# Binder side chains at a mixed greasy and charged surface of a bacterial pyrophosphokinase

## The chemical problem

The target was 2-amino-4-hydroxy-6-hydroxymethyldihydropteridine pyrophosphokinase from Alphaproteobacteria, an enzyme of folate biosynthesis. The chosen site mixes exposed phenylalanine, leucine and methionine with lysine, glutamate and aspartate, so a binder must bury greasy surface while also answering charges of both signs. The starting binder was a 65-residue protein that met the site with two helices. Both the complexes and their rankings were computed, by scoring interfaces that a model had generated; nothing here was measured.

Target sequence: MNNYIIVLGSNLSSEFGSSTEILKKCVGELKSFQAIQSLLESKWYISSSFVDKSEPKYVNVGIRFCTNLKPKELLNFTSDLEIKYGRKRQRRWEPRTCDIDILLCDQLILPSKLYFEKWLKLDFFEQKELSPDELILPHPRLQERTFFLKPLNDLQPDWTHPFLEMKAKEMLDSLPSNELQNIEEMKL

Starting binder sequence: MSELESIEEDAEEALKKEYKAYFKRMRELREQGNYELEEKVREEFREKIREMFLEYEKRRAELAQ

In the starting model, helix 1 of the binder ran past the target's Lys113, Glu117, Phe163, Glu165 and Asp173, and helix 2 past its Ser177, Glu179, Phe124, Phe125 and Lys121. Each trial below was compared with the working design, meaning the best-ranked design up to that point.

## From the Phe23 pocket to the Lys121 side

Trial 1 combined Phe23Asn and Arg46Leu. In the starting design, Phe23 on helix 1 packed against the target's Gln143, Leu164, Met166 and Ser174, while Arg46 on helix 2 lay against its Phe124. The variant ranked far worse, and the starting design was kept. The model gave no dependable placement for the variant, so new contacts cannot be read. Swapping a large aromatic for a small polar side chain probably removed greasy contact, though Arg46Leu may have contributed.

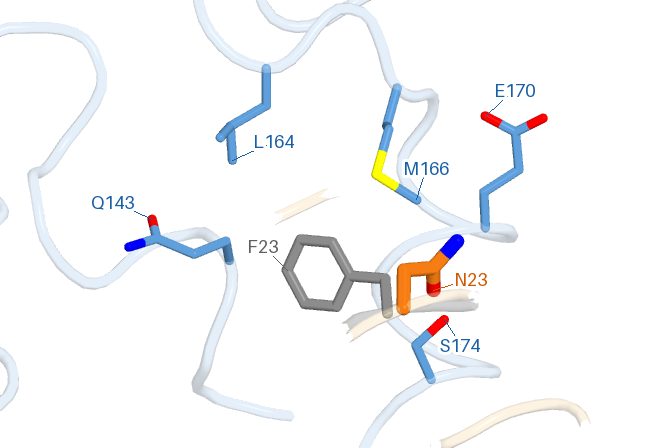
Close-up of Phe23Asn laid onto the earlier design's pose, with the old side chain gray, the new one orange, and target residues Gln143, Leu164, Met166, Glu170 and Ser174 blue. Here and below, any dashes link polar atoms that lie close in one sampled model; a bond that most other predictions lack is treated as absent in the text.

Trial 2 brought Ala11Gln, Glu31Lys and Ile49Val. Ala11 on helix 1 and Ile49 on helix 2 had only grazed the target's Lys121, and Glu31 on helix 1 had no steady contact. By the score the variant was far superior, and all three edits were carried forward. Gln11 now packed on and hydrogen-bonded to the target's Glu117, and Val49 packed on its Phe124; Lys31 still touched nothing steadily. Arg50, itself unchanged, gained packing on Phe124 and a hydrogen bond to that residue's backbone. The added polar and greasy contacts may explain the gain, but the edits were not separated.

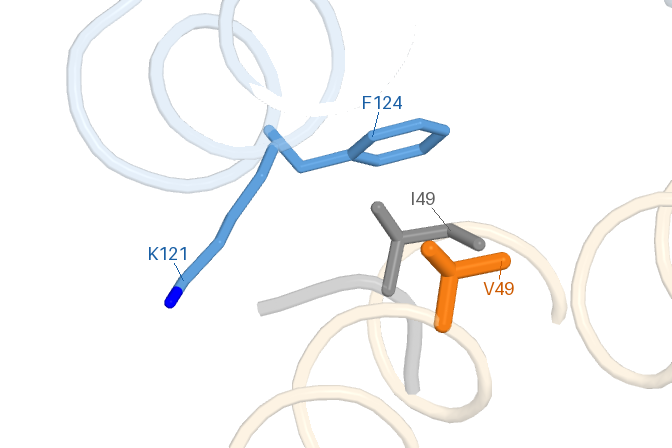
Close-up of Ile49Val with the target's Lys121 and Phe124.

Trial 3 paired Ser2Thr with Glu57Asp. Ser2, in the loop before helix 1, had no steady target contact; Glu57 on helix 2 packed on the target's Lys121 and formed a salt bridge with it. The pair ranked better than the working design and was carried forward. Asp57 kept the salt bridge but not the packing, and Thr2 made no steady contact. The contacts do not explain the improvement.

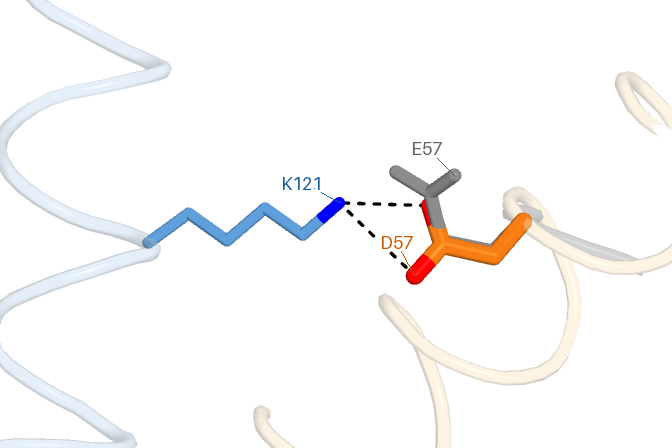
Close-up of Glu57Asp beside the target's Lys121.

## The Ser177 contact and the aromatic flank

Trial 4 tested Ser6Arg, Glu38Gln and Lys48Asn. Glu38 on helix 2 packed on the target's Pro176 and Ser177 and hydrogen-bonded to Ser177, including its backbone. Ser6 on helix 1 and Lys48 on helix 2 had no steady contact. The prediction put the variant level with the working design, which was left unchanged. Gln38 kept the hydrogen bonds and the packing on Pro176, and the other two new residues stayed clear of the target. Glutamine is polar and close in size to glutamate, which probably let it fill the same role.

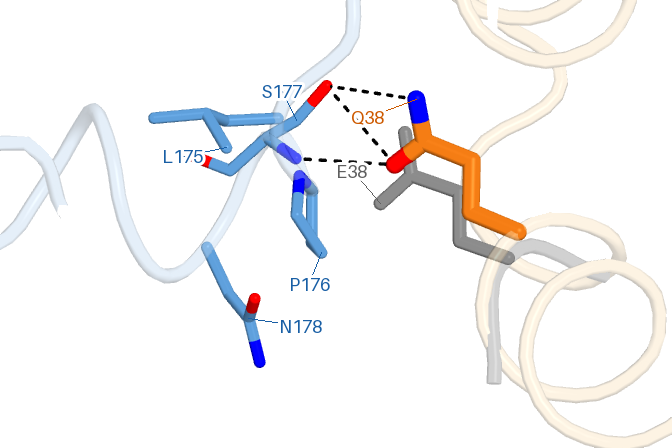
Close-up of Glu38Gln with the target's Leu175, Pro176, Ser177 and Asn178.

Trial 5 joined Tyr19Gly, Arg30Val and Phe45Val. On helix 1, Tyr19 packed on the target's Phe124 and Leu164 and hydrogen-bonded to its Gln143, while Arg30 packed on Asp173 and Leu180 and hydrogen-bonded to the backbone of Asp173. On helix 2, Phe45 packed on Phe124. The variant came out far behind in the prediction and was dropped. No reliable pose was available for comparing contacts. All three replacements were smaller and nonpolar, so lost packing and polar contact are the likely cause, with no way to divide the blame.

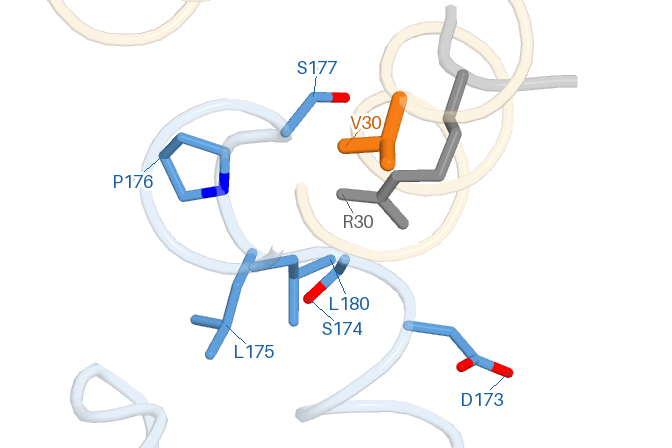
Close-up of Arg30Val laid onto the earlier design's pose, with the target's Asp173, Ser174, Leu175, Pro176, Ser177 and Leu180.

Trial 6 returned to Glu38Gln, now with Arg46Leu and Arg50Phe. Glu38 held the Pro176 and Ser177 contacts already described. Arg46 packed on the target's Phe124 and hydrogen-bonded to the backbone of Asp123; Arg50 packed on Phe124 and Phe125 and hydrogen-bonded to the backbone of Phe124. This variant was far inferior by the score, and the working design stood. Leu46 kept only its packing on Phe124, Phe50 only that on Phe125, and Gln38 only a hydrogen bond to the backbone of Ser177. Neither leucine nor phenylalanine can hydrogen-bond through its side chain, which probably mattered.

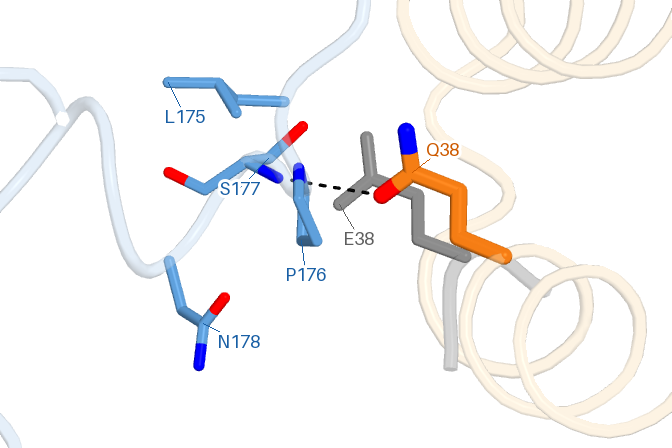
Close-up of Glu38Gln, from the variant that also carried Arg46Leu and Arg50Phe, with the target's Leu175, Pro176, Ser177 and Asn178.

Trial 7 made Tyr19Phe, Arg42Val and Leu54Ala. Tyr19 had the contacts given above; on helix 2, Arg42 formed a salt bridge with the target's Glu179 and Leu54 packed on its Phe125. The variant ranked worse and was not adopted. Phe19 still packed on Phe124 and Leu164 but lost the hydrogen bond to Gln143, Val42 only grazed Pro176, and Ala54 had no steady contact. The loss of a charge opposite Glu179 is one plausible reason among three.

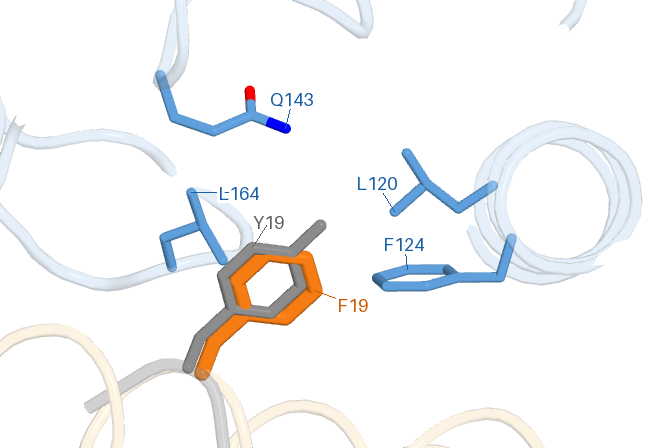
Close-up of Tyr19Phe with the target's Leu120, Phe124, Gln143 and Leu164.

## Helix 2 against Lys121 and Phe125

Trial 8 consisted of Met52Ile and Phe53Leu. Met52 had no steady target contact, whereas Phe53 packed on the target's Lys121 and Phe125. The result fell far behind the working design in the prediction, so neither edit was kept. Leu53 packed on Leu120 and Lys121 but no longer on Phe125, and Ile52 touched nothing steadily. The smaller, non-aromatic side chain probably covered Phe125 less well.

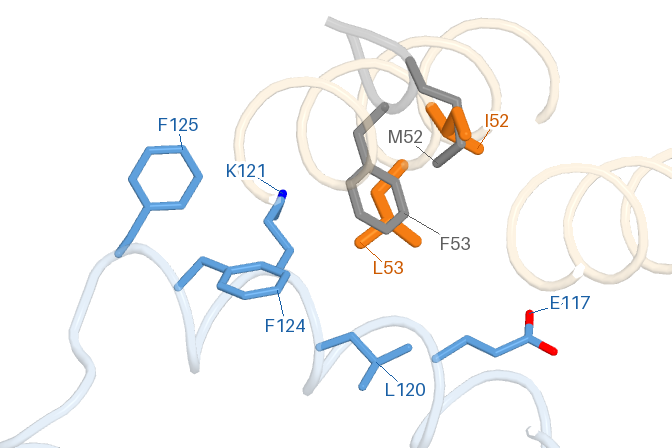
Close-up of Phe53Leu and Met52Ile with the target's Glu117, Leu120, Lys121, Phe124 and Phe125.

Trial 9 put Arg50Tyr alongside Phe53Leu. Arg50 packed on the target's Phe124 and Phe125 and hydrogen-bonded to the backbone of Phe124; Phe53 packed on Lys121 and Phe125. The variant was inferior by the score, and the working design remained. Tyr50 packed on Lys121, Phe124 and Phe125 without the hydrogen bond, and Leu53 touched only Lys121. Added aromatic packing at one position apparently did not make up for what the pair lost.

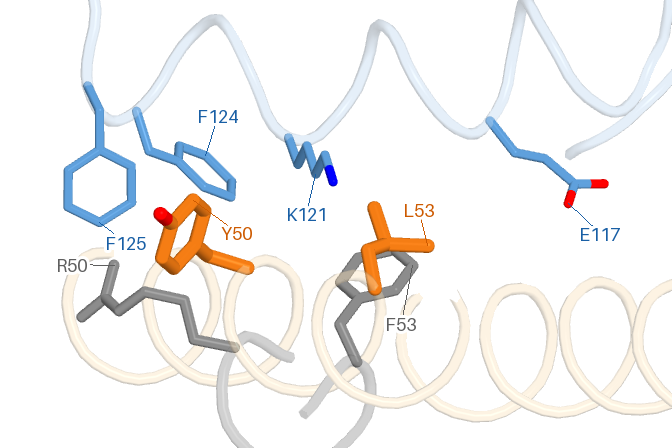
Close-up of Arg50Tyr and Phe53Leu with the target's Glu117, Lys121, Phe124 and Phe125.

## Helix 1 near Phe163 and Glu165

Trial 10 changed three helix 1 residues: Gln11Met, Leu15Phe and Lys16Arg. Gln11 packed on and hydrogen-bonded to the target's Glu117, Leu15 packed on Glu117 and Phe163, and Lys16 packed on Phe163 and Glu165 with a salt bridge to Glu165. The variant ranked worse, and none of the edits went forward. Met11 kept the packing alone, Phe15 reached Leu120, Phe124, Phe163 and Leu164, and Arg16 kept its salt bridge and gained a hydrogen bond to the backbone of Phe163. Unchanged Tyr19 lost its hydrogen bond to Gln143. With contacts both gained and lost, the result has no clear explanation.

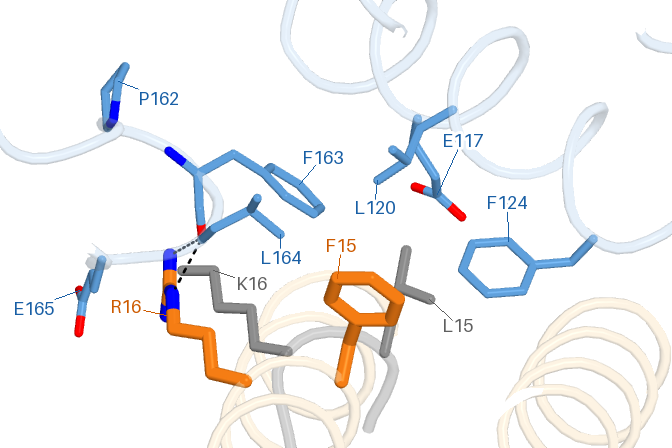
Close-up of Leu15Phe and Lys16Arg with the target's Glu117, Leu120, Phe124, Pro162, Phe163, Leu164 and Glu165.

## Helix 2 along Phe124 and Phe125

Trial 11 grouped Glu38Gln, Phe45Asn and Phe53Leu. Glu38 contacted the target's Pro176 and Ser177, Phe45 packed on Phe124, and Phe53 packed on Lys121 and Phe125. In the prediction the variant came out far behind, and it was set aside. Gln38 kept its hydrogen bonds, Asn45 had no steady contact, and Leu53 kept only Lys121. The loss of aromatic packing at two positions is the likelier reason.

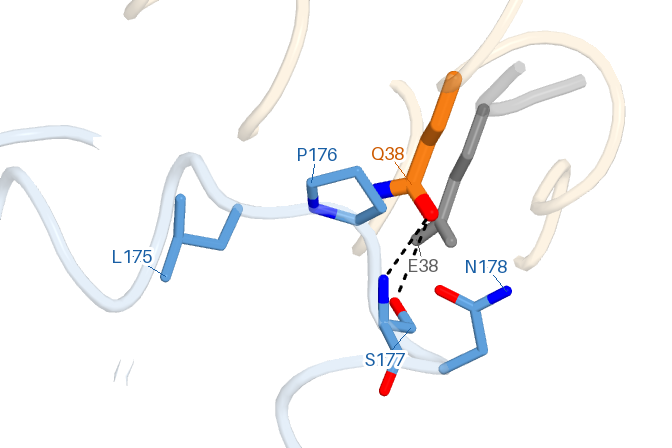
Close-up of Glu38Gln, from the variant that also carried Phe45Asn and Phe53Leu, with the target's Leu175, Pro176, Ser177 and Asn178.

Trial 12 set Arg50Tyr beside Gln65Ser. Arg50 had its packing on the target's Phe124 and Phe125 and its hydrogen bond to the Phe124 backbone; Gln65, at the chain end, had no steady contact. The variant ranked worse than the working design, which was retained. Tyr50 packed only on Phe125, and Ser65 touched nothing steadily. Because position 65 was idle before and after, the loss of arginine's polar contact is the more probable cause.

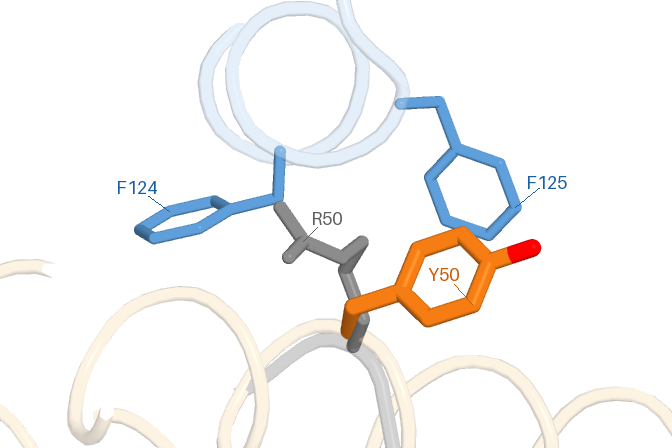
Close-up of Arg50Tyr with the target's Phe124 and Phe125.

## The Lys113 and Glu117 patch

Trial 13 introduced Gln11Tyr, Glu12Tyr and Phe53Gln. Gln11 packed on and hydrogen-bonded to the target's Glu117. Glu12 packed on Lys113 and Phe163 and formed a salt bridge with Lys113, although it also sat near the like charge of Glu117. Phe53 packed on Lys121 and Phe125. By the score this variant was far inferior, and the working design was unchanged. Tyr11 kept its packing and hydrogen-bonded to Lys121; Tyr12 packed on Lys113, Glu117 and Phe163 but had no salt bridge; Gln53 packed on Phe125 and hydrogen-bonded to Lys121. Removing the negative charge beside Lys113 may have cost the most, but the trial cannot show it.

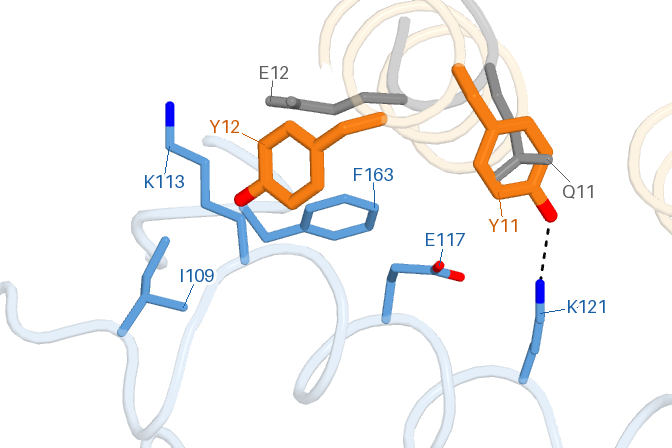
Close-up of Glu12Tyr and Gln11Tyr with the target's Ile109, Lys113, Glu117, Lys121 and Phe163.

## Helix 2 from Ser177 to Lys121

Trial 14 made Tyr35Lys, Arg50Lys and Phe53Ile. Tyr35 packed on the target's Ser177, Arg50 on Phe124 and Phe125 with its backbone hydrogen bond, and Phe53 on Lys121 and Phe125. The variant was behind in the prediction and was rejected. Lys35 still packed on Ser177, Lys50 packed on Lys121 instead of the two phenylalanines, and Ile53 packed on Leu120 and Lys121. Placing Lys50 against a lysine of like charge was probably unfavorable.

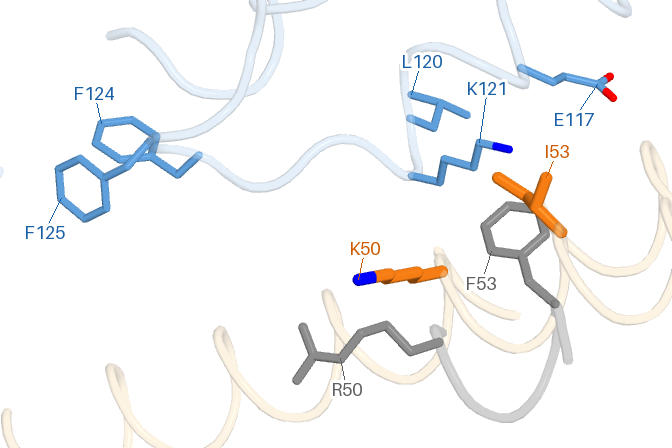
Close-up of Phe53Ile and Arg50Lys with the target's Glu117, Leu120, Lys121, Phe124 and Phe125.

Trial 15 combined Arg42Ala, Arg50Tyr and Leu54Glu. Arg42 formed a salt bridge with the target's Glu179, Arg50 had its Phe124 and Phe125 contacts, and Leu54 packed on Phe125. It ranked worse, and the working design was kept. Ala42 had no steady contact, Tyr50 packed only on Phe125, and Glu54 merely grazed that residue. A charged side chain suits a greasy phenylalanine poorly, which may be part of the reason.

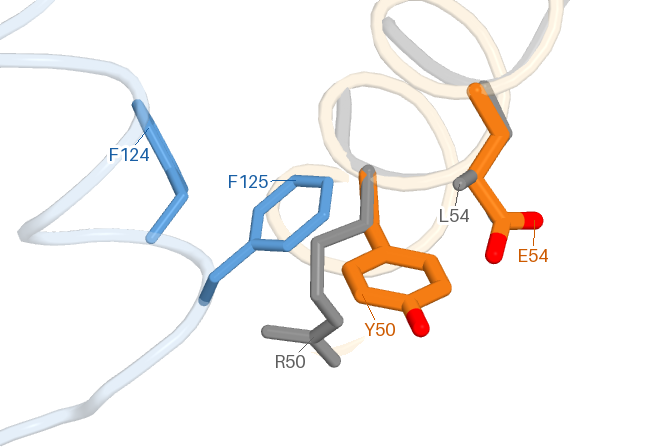
Close-up of Arg50Tyr and Leu54Glu with the target's Phe124 and Phe125.

Trial 16 carried Ser6Arg and Glu38Gln without any third edit. Ser6 had no steady contact, and Glu38 held the target's Pro176 and Ser177 as before. The score hardly separated the variant from the working design, which stayed in place. Gln38 kept its hydrogen bonds to Ser177 but not the packing, and Arg6 remained free of the target. The retained hydrogen bonds probably account for the even result.

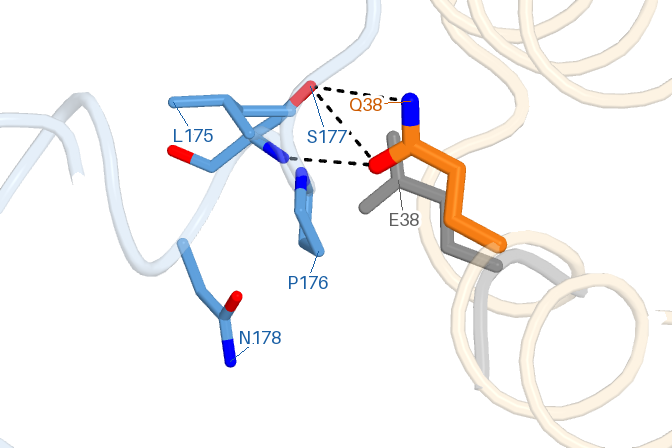
Close-up of Glu38Gln, from the variant that also carried Ser6Arg, with the target's Leu175, Pro176, Ser177 and Asn178.

Trial 17 matched Glu39Ala with Phe53Leu. Glu39 had no steady contact, and Phe53 packed on the target's Lys121 and Phe125. The variant was far inferior by the score and was discarded. Leu53 kept Lys121 but lost Phe125, while Ala39 touched nothing steadily. The lost aromatic contact is again the likelier cause.

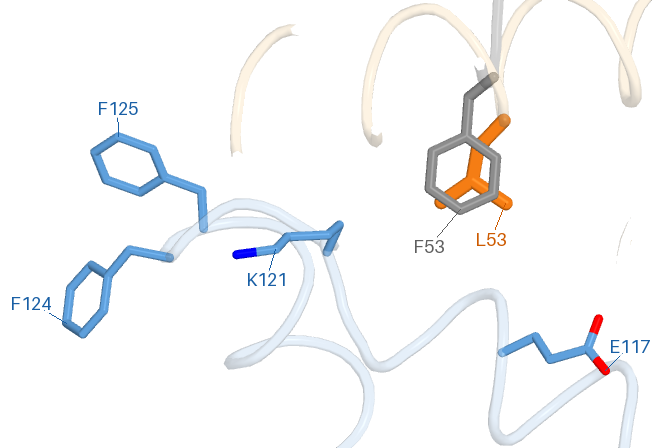
Close-up of Phe53Leu with the target's Glu117, Lys121, Phe124 and Phe125.

Trial 18 tried Leu37Met with Arg50Tyr. Leu37 had no steady contact, and Arg50 had its packing on the target's Phe124 and Phe125 and its hydrogen bond to the Phe124 backbone. The variant ranked worse, leaving the working design as it was. Met37 stayed out of contact, and Tyr50 packed only on Phe125. As in trial 12, the missing hydrogen bond is a reasonable suspect.

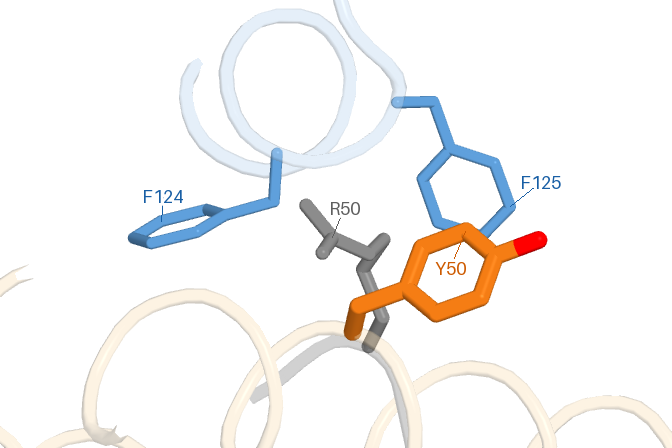
Close-up of Arg50Tyr, from the variant that also carried Leu37Met, with the target's Phe124 and Phe125.

## The overall best design

The best-ranked design was the one reached in trial 3, carrying Ser2Thr, Ala11Gln, Glu31Lys, Ile49Val and Glu57Asp. It was predicted to be far superior to the starting design.

Final binder sequence: MTELESIEEDQEEALKKEYKAYFKRMRELRKQGNYELEEKVREEFREKVREMFLEYDKRRAELAQ

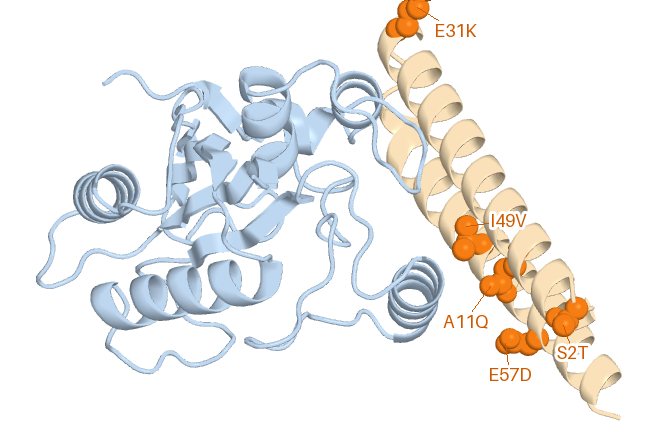
The whole final complex, with the target pale blue, the binder pale orange, and the side chains that differ from the start shown as orange spheres.

## What this target wants from a binder

The predictions favored a large aromatic at binder position 53, against the target's Lys121 and Phe125. Leucine, isoleucine and glutamine all ranked lower there, always alongside other edits, though in two of the leucine trials the partner had no steady contact. They also favored arginine at position 50, where tyrosine, phenylalanine and lysine each lost the hydrogen bond to the backbone of Phe124. Two of the tyrosine trials had partners without steady contacts, which strengthens that case.

Other lessons are less certain because edits came together. Aromatics at positions 19, 23 and 45 appeared to suit the greasy surface around Phe124, Leu164 and Met166. Arginine at 42 offered a positive charge to Glu179, and arginines at 30 and 46 gave polar contacts alongside packing. Leucine at 54 suited Phe125 better than alanine or glutamate seemed to. Acidic residues at 12 and 57 answered Lys113 and Lys121, and glutamine at 11 paired well with Glu117.

Position 38 was more forgiving: glutamate and glutamine were predicted to serve about equally beside Ser177. What the predictions advise against is trimming the aromatics, trading Arg50 for another large side chain, or leaving the target's charges unanswered. More contacts alone were no guarantee of a better rank, as trial 10 showed.